# Minibinder design against an Asp23/Gls24 family protein

The target was an Asp23/Gls24 family envelope stress response protein from Actinomycetes.

Target sequence: MLLDDDGAADTVAGIARAVPGVTGLHTGMFGEVATYLPGRSVPGVRITDDRIDVHISVAAGTAVRGTAAAVRAAVGAEFPGTDVDVTVEDVTSPQVPDIDSETDQLEEDR

Starting minibinder sequence: MIEIIIKPKAIEKAMKYVDEFMEEGKKFGIHVPVLFRNEKYFTLYIYIPEKGYTKKDLEEALKFIYEFLKKIKKEQQ

Here is the predicted structure of the unmutated complex.
């Protein structure tokens, strides 16, 4: 896919979301990271002439550097010759189903 | 804002502490984005919001940051 294609930001976001450990895209501390398109935006993706900036959240307990490296590699494979910068903005609790949720609740009737 | 640039030779060892620091920092209201640029540079940012902190909250946050900086300084020589 070409970097200046209108679908490039959507493609980058889709690739980043698919990397194990990524919990989402992140707009930055001030909401400043997005690609703006007619009537919508792609959060966490900013594309310039020769660089792709991807801002992500990762799951707690995930190797942050390894996840970022996987995102950079996957995006770089789709856009060869383009520099890819990955910023991990946040570490979030994973959405892991509680399989053993048998918890005795203390009831305070007094 | 505090900006910390991790030397390429120290990145792997420093990351042992960074993952936990990012996660635990949230308890202190600290935002810690980490930039990975072309495998050459690793830059960590520490944002401390000034609003909503009591003096005690700020002291605890600074102690937490200080302990992390000691670990990172050790890894960078």
């Amino acid at each position: 896919m070409l970097l200046d294609d209108d679908g490039a930001a959507d493609t980058v976001a889709g690739i980043a979301r698919a990397v194990p450990g990524v919990t989402g895209l992140h707009t930055g501390m001030f909401g400043e990271v997005a690609t703006y398109l007619p009537g919508r935006s792609v959060p966490g993706v900013r594309i310039t002439d020769d660089r792709i900036d991807v801002h992500i959240s990762v799951a707690a307990g995930t190797a942050v550097r390894g996840t970022a490296a996987a995102v950079r590699a996957a995006v770089g494979a789709e856009f060869p010759g383009t520099d890819v910068d990955v910023t991990v903005e946040d570490v979030t609790s994973p959405q892991v189903p509680d399989i053993d949720s048998e918890t005795d609740q203390l009831e305070e009737d007094r | 804002m505090i900006e910390i640039i991790i030397k390429p030779k120290a990145i792997e060892k420093a990351m042992k502490y960074v993952d936990e620091f990012m996660e635990e920092g949230k308890k202190f209201g600290i935002h810690v984005p980490v930039l990975f640029r072309n495998e050459k540079y690793f830059t960590l940012y520490i944002y401390i919001p000034e609003k909503g902190y009591t003096k005690k909250d700020l002291e605890e946050a600074l102690k937490f940051i200080y302990e992390f900086l000691k670990k990172i300084k050790k890894e960078q020589q």

All structures and binding effects described here are computed predictions, not experimental measurements.

## Trial 1: Leu35Phe

With Leu35Phe, the binder was predicted to perform like its parent, the starting design. Leu35, in the binder's second strand, lay against target Asp85, and phenylalanine did the same. The larger ring found no additional partner, and the mutation was not kept.

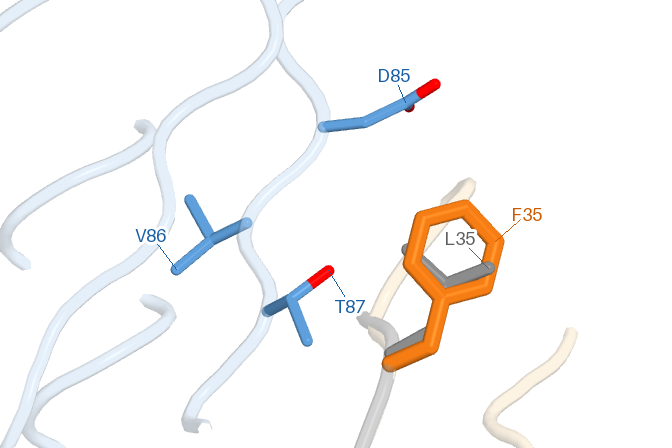
Leu35Phe beside target Asp85, Val86 and Thr87, with the old side chain gray, the new one orange and target residues blue. Only one of the repeated predictions is pictured each time, with dashes for its possible hydrogen bonds; the description keeps to bonds found in a majority of the models.

## Trial 2: Val32Tyr+Phe36Tyr

Val32Tyr+Phe36Tyr strongly disfavored predicted binding. In the parent, loop residue Val32 only grazed target Val88 and Glu89, while strand residue Phe36 nestled among target Val64, Arg65, Ala68 and Val88 and shared a backbone hydrogen bond with Val86. The variant could not be placed reliably and was dropped. A hydroxyl may be costly in that largely nonpolar pocket, but added bulk at position 32 could also have been responsible.

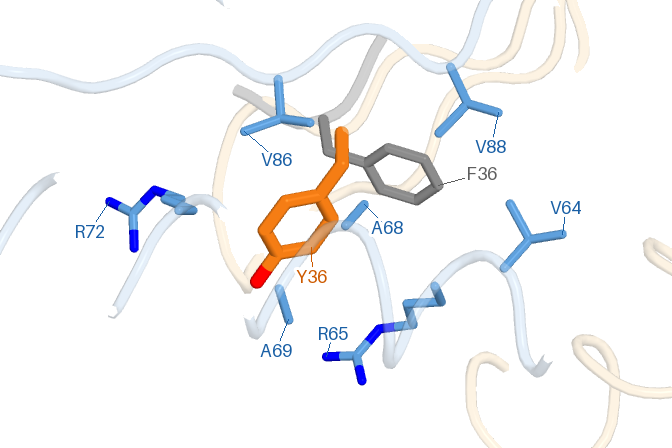
Phe36Tyr among target Val64, Arg65, Ala68, Val86 and Val88.

## Trial 3: Leu35Arg+Asn38Leu

For the Leu35Arg+Asn38Leu variant, predicted binding strength shrank. Binder Arg35 replaced simple packing against target Asp85 with a salt bridge and touched Thr87, but also approached the like-charged target Arg51. Loop position 38 traded a faint contact with target Arg72 for packing against Asp83, and binder His31 lost its packing against target Glu89. Repulsion may have offset the new salt bridge, though neither mutation was tested alone. The parent stayed.

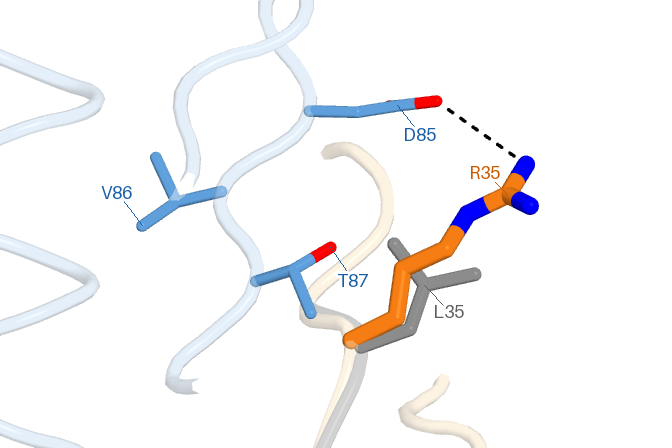
Leu35Arg next to target Asp85, Val86 and Thr87.

## Trial 4: Lys26Tyr+Asn38Lys

With Lys26Tyr+Asn38Lys, the binder was predicted to fall far short of the parent. Lys26, in the binder's first helix, had formed a salt bridge with target Asp90 and a hydrogen bond to the backbone of target Val91, whereas binder Asn38 had hardly reached the target. Losing the lysine's charge is a plausible cause, but the variant gave no dependable pose and Lys38 may have contributed. Both mutations were discarded.

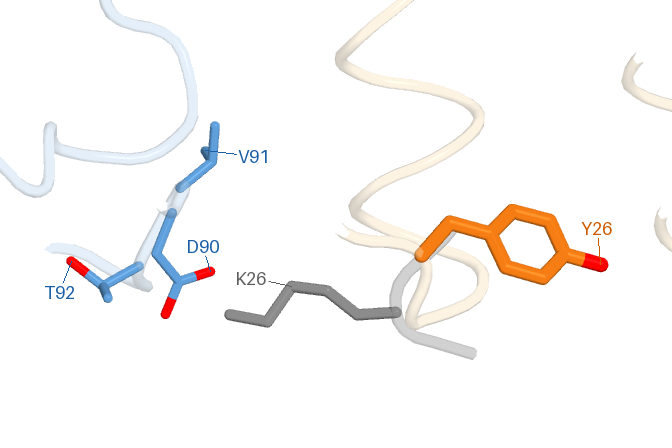
Lys26Tyr, overlaid on the parent's pose, near target Asp90, Val91 and Thr92.

## Trial 5: His31Asn+Val32Asn

His31Asn+Val32Asn, in the loop before the binder's second strand, heavily disfavored modelled binding. His31 had rested against target Met29 and Glu89 and hydrogen-bonded to the latter, while Val32 was peripheral. No trustworthy complex emerged, and the parent was retained. Asparagine might lack the histidine's reach, or a polar residue at position 32 might unsettle the loop.

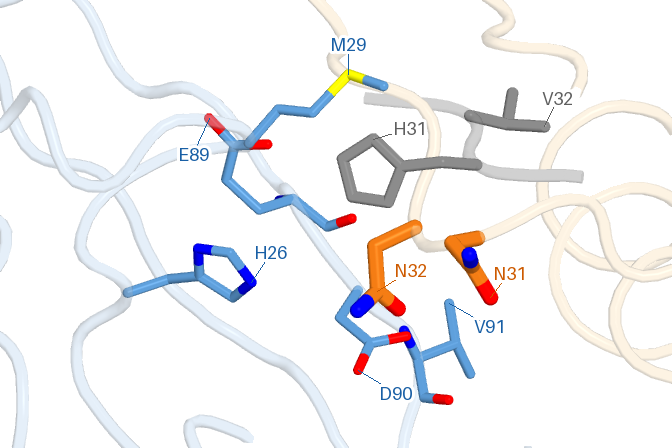
His31Asn+Val32Asn, overlaid on the parent's pose, with target His26, Met29, Glu89 and Asp90.

## Trial 6: Glu23Arg

For the Glu23Arg variant, predicted binding strength grew. Glu23, in the binder's first helix, had only brushed target Ala60, and arginine brushed both Ala60 and Val91. Such faint contacts do not explain the gain. The target is rich in acidic residues, so exchanging a negative charge for a positive one may have improved longer-range attraction. This variant became the parent.

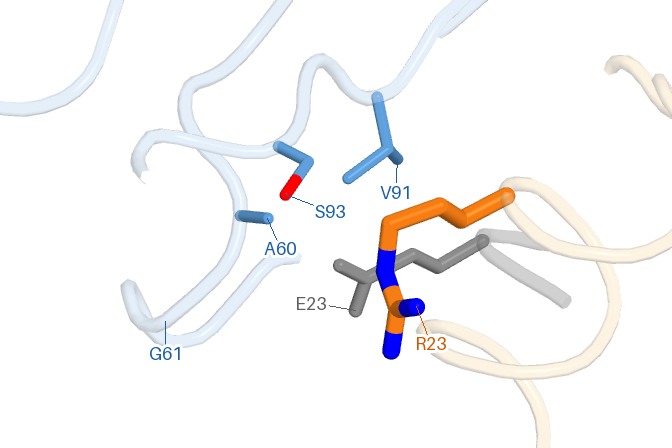
Glu23Arg near target Ala60, Gly61, Val91 and Ser93.

## Trial 7: Val34Ala

With Val34Ala, the binder was predicted to underperform the parent by a wide margin. Val34, in the binder's second strand, had paired with target Val88 through a backbone hydrogen bond. Alanine can make that bond too, yet the variant had no reliable placement. The side chain therefore seems to matter, perhaps because alanine favors strands less and offers little bulk to support its neighbors. Val34 was kept.

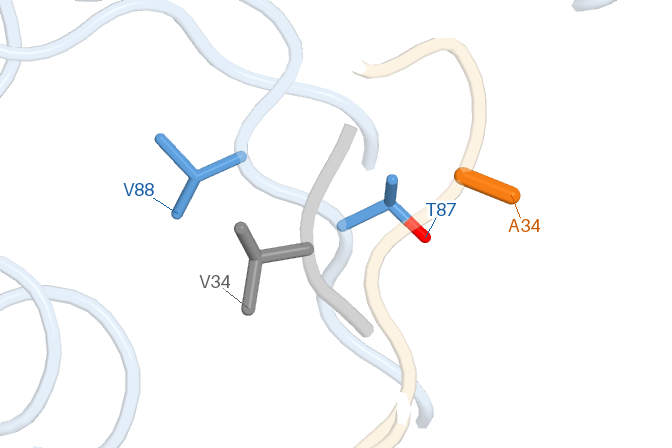
Val34Ala, overlaid on the parent's pose, opposite target Thr87 and Val88.

## Trial 8: Arg23Glu+Leu35Lys

Arg23Glu+Leu35Lys disfavored computed binding. Binder Lys35 preserved the packing against target Asp85 and added a salt bridge to it, while Glu23 skimmed target Ala60 and Val91 just as arginine had. Undoing the earlier favorable charge change probably accounts for the decline, although the lysine's own effect was not isolated. The parent kept Arg23 and Leu35.

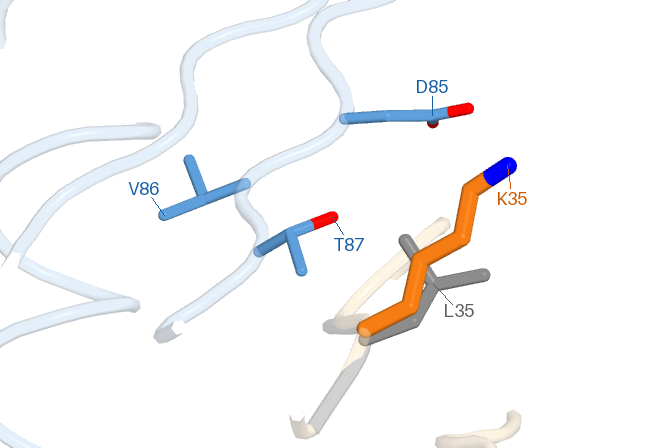
Leu35Lys alongside target Asp85, Val86 and Thr87.

## Trial 9: Pro8Leu+Glu39Asp

For the Pro8Leu+Glu39Asp variant, predicted binding strength grew greatly. In the binder loop after the second strand, Asp39 retained the glutamate's salt bridge with target Arg72 and added a backbone hydrogen bond to target Arg65. Position 8, in the binder's first strand, made no consistent target contact as either residue.

Packing also shifted elsewhere. Binder Met1, Ala10 and Met22 gained contacts with target Met29, Arg65 and Val64, respectively, while binder Ile11 lost target Arg65 and binder Met15 lost target Val64. The shorter acid may have drawn its loop closer, and removing proline may have relaxed the first strand, but the credit cannot be divided. Both mutations entered the new parent.

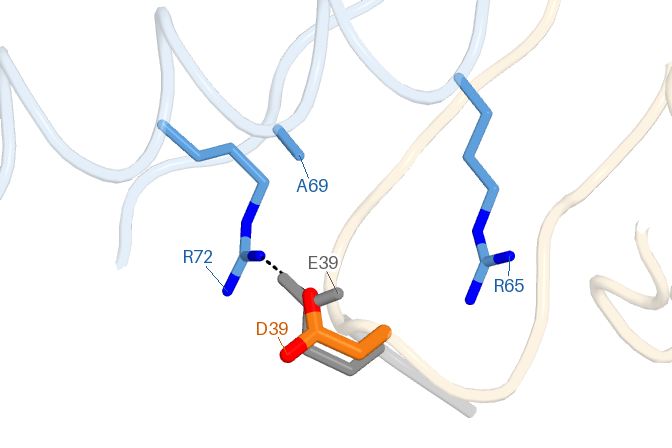
Glu39Asp with target Arg65, Ala69 and Arg72.

## Trial 10: Leu35Val+Phe36Asn

With Leu35Val+Phe36Asn, the binder was predicted to perform far below the parent. Binder Val35 touched target Thr87 instead of Asp85. Binder Asn36 kept target Ala68 and the backbone bond to Val86, and hydrogen-bonded to Arg72, but gave up Val64, Arg65 and Val88. New contacts from binder Asp19 and Val34 to target Val64 did not compensate. A small polar group probably left the pocket underfilled, though Val35 may share the blame. Neither mutation was kept.

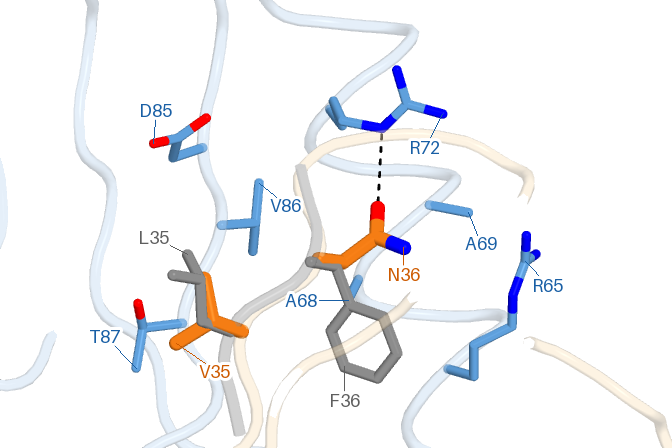
Leu35Val+Phe36Asn facing target Arg65, Ala68, Arg72, Asp85, Val86 and Thr87.

## Trial 11: Phe36Ile

Phe36Ile disfavored predicted binding. The binder's isoleucine maintained the backbone bond with target Val86 and the contact with Ala68, but no longer reached Val64, Arg65 or Val88. This single mutation suggested that hydrophobicity was not enough and that the pocket needed the ring's length and breadth. Phe36 stayed.

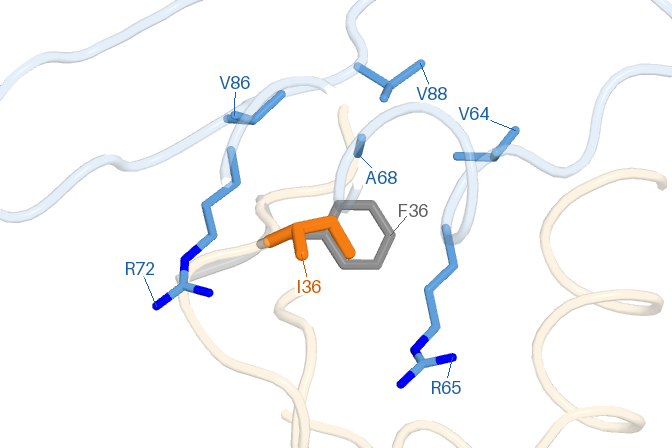
Phe36Ile amid target Val64, Arg65, Ala68, Val86 and Val88.

## Trial 12: Tyr47Phe

For the Tyr47Phe variant, modelled binding strength persisted. Either ring, projecting from the binder's third strand, lay against target Met29. Methionine pairs well with aromatic faces, and the hydroxyl appeared dispensable. The parent was unchanged.

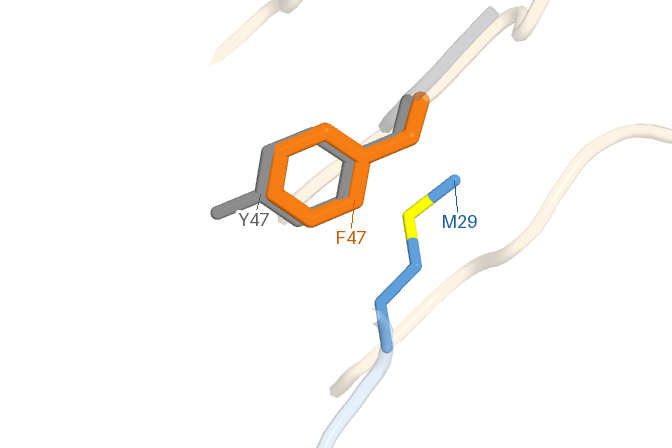
Tyr47Phe beside target Met29.

## Trial 13: His31Gln

With His31Gln, the binder was expected to perform about as well as the parent. Glutamine held on to target Met29 but lost the histidine's packing and hydrogen bond with target Glu89. Those Glu89 contacts thus seemed nonessential, making their loss alone an unlikely explanation for the His31Asn+Val32Asn result. The binder kept His31.

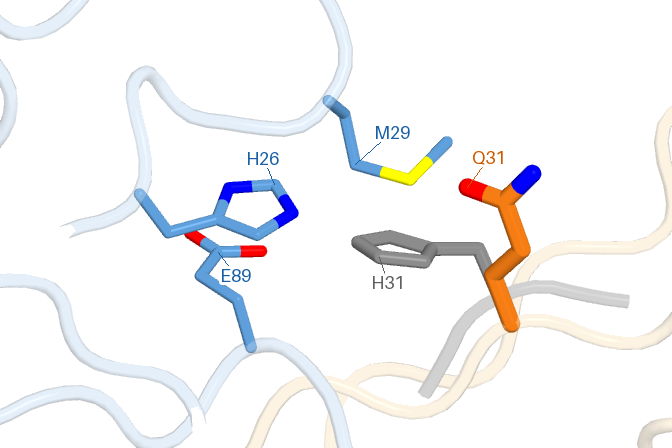
His31Gln near target His26, Met29 and Glu89.

## Trial 14: Met1Leu

Met1Leu, at the binder's amino terminus, had a roughly neutral influence on predicted binding. Methionine had leaned on target Met29 and Phe30, which the shorter leucine only grazed. That packing apparently contributed little, and the mutation was not carried forward.

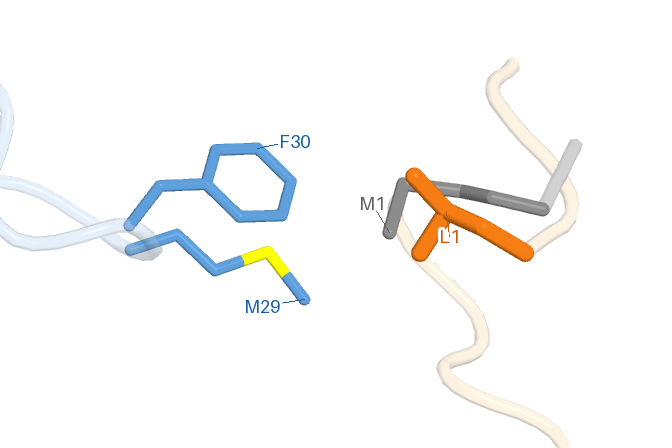
Met1Leu next to target Met29 and Phe30.

## Trial 15: Pro33Phe+Asn38Gln

For the Pro33Phe+Asn38Gln variant, computed binding strength shrank sharply. Binder Pro33 had sat against target Glu89 just before the second strand, and binder Asn38 had lightly touched target Arg72. The variant's position on the target was too uncertain to interpret. Proline's rigidity may have prepared the strand for pairing, but an effect of Gln38 cannot be excluded. The parent was retained.

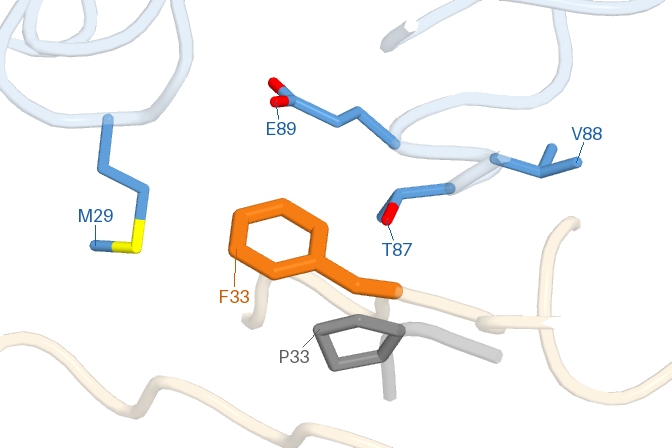
Pro33Phe with target Met29, Thr87, Val88 and Glu89.

## Trial 16: Phe36Met+Tyr47Leu

With Phe36Met+Tyr47Leu, the binder was predicted to underperform the parent. Binder Met36 kept target Arg65, Ala68 and the backbone bond to Val86, but lost Val64 and Val88. Binder Leu47 still met target Met29. Incomplete filling of the pocket again seemed the likelier cause, although removing the ring at position 47 may also have mattered. Both mutations were set aside.

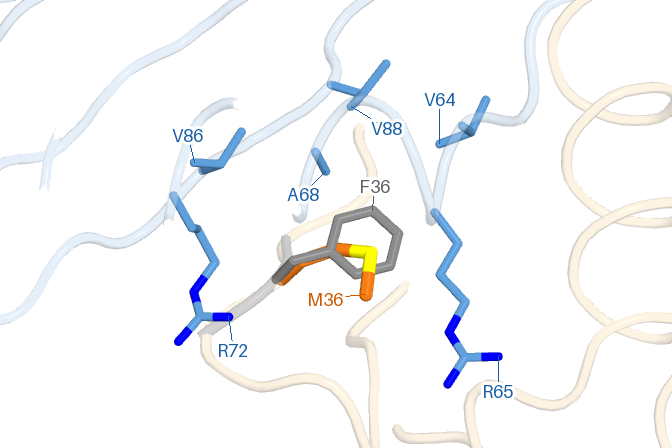
Phe36Met among target Val64, Arg65, Ala68, Val86 and Val88.

## Trial 17: Val34Leu

Val34Leu had an essentially neutral influence on modelled binding. The backbone bond with target Val88 survived, although binder Asp19 lost its packing against target Val64 and binder Met22 lost target Val64 and Val88. Since leucine was tolerated and alanine was not, nonpolar bulk seemed more important here than valine's exact shape. The parent stayed.

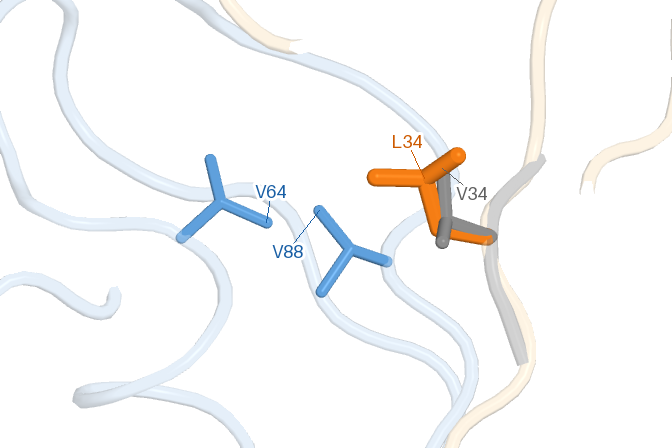
Val34Leu near target Val64 and Val88.

## The resulting design

The best design carried Pro8Leu+Glu23Arg+Glu39Asp and was predicted to bind far better than the starting design, with a confidently modelled interface.

Final sequence: MIEIIIKLKAIEKAMKYVDEFMREGKKFGIHVPVLFRNDKYFTLYIYIPEKGYTKKDLEEALKFIYEFLKKIKKEQQ

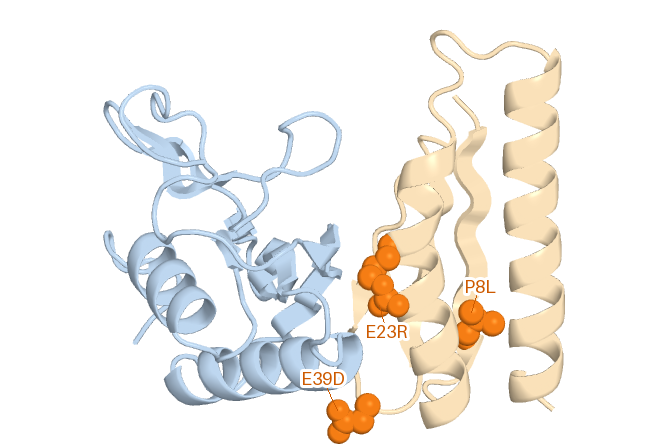
The final complex, with the target pale blue, the binder pale orange and the Pro8Leu+Glu23Arg+Glu39Asp side chains as orange spheres.

## What this target wants from a binder

The predictions favored a binder strand whose positions 34 and 36 paired with the backbone of target Val88 and Val86. Position 34 accepted valine or leucine, but not alanine. Position 36 did best with phenylalanine spanning target Val64, Arg65, Ala68 and Val88. Every variant that replaced it fared worse, although only isoleucine was tested alone.

Around that core, the models favored complementary charges: binder Lys26 at target Asp90, binder Arg37 at target Asp85 and an acid at binder position 39 facing target Arg72. The largest gain came from Asp39 together with Leu8. Arginine was preferred to glutamate at binder position 23 and lay against target Val91 in the final complex, where binder Met22 covered target Val64, Val88 and Val91.

Contacts with target Met29 were more forgiving, with the binder tolerating Leu1, Gln31 or Phe47. Binder position 35 accepted leucine or phenylalanine, while neither variant that added a salt bridge there came out ahead. The predictions argued most directly against shrinking binder Val34 or Phe36 and, on evidence from paired mutations only, for caution in replacing binder Lys26, Val32, Pro33 or Asn38.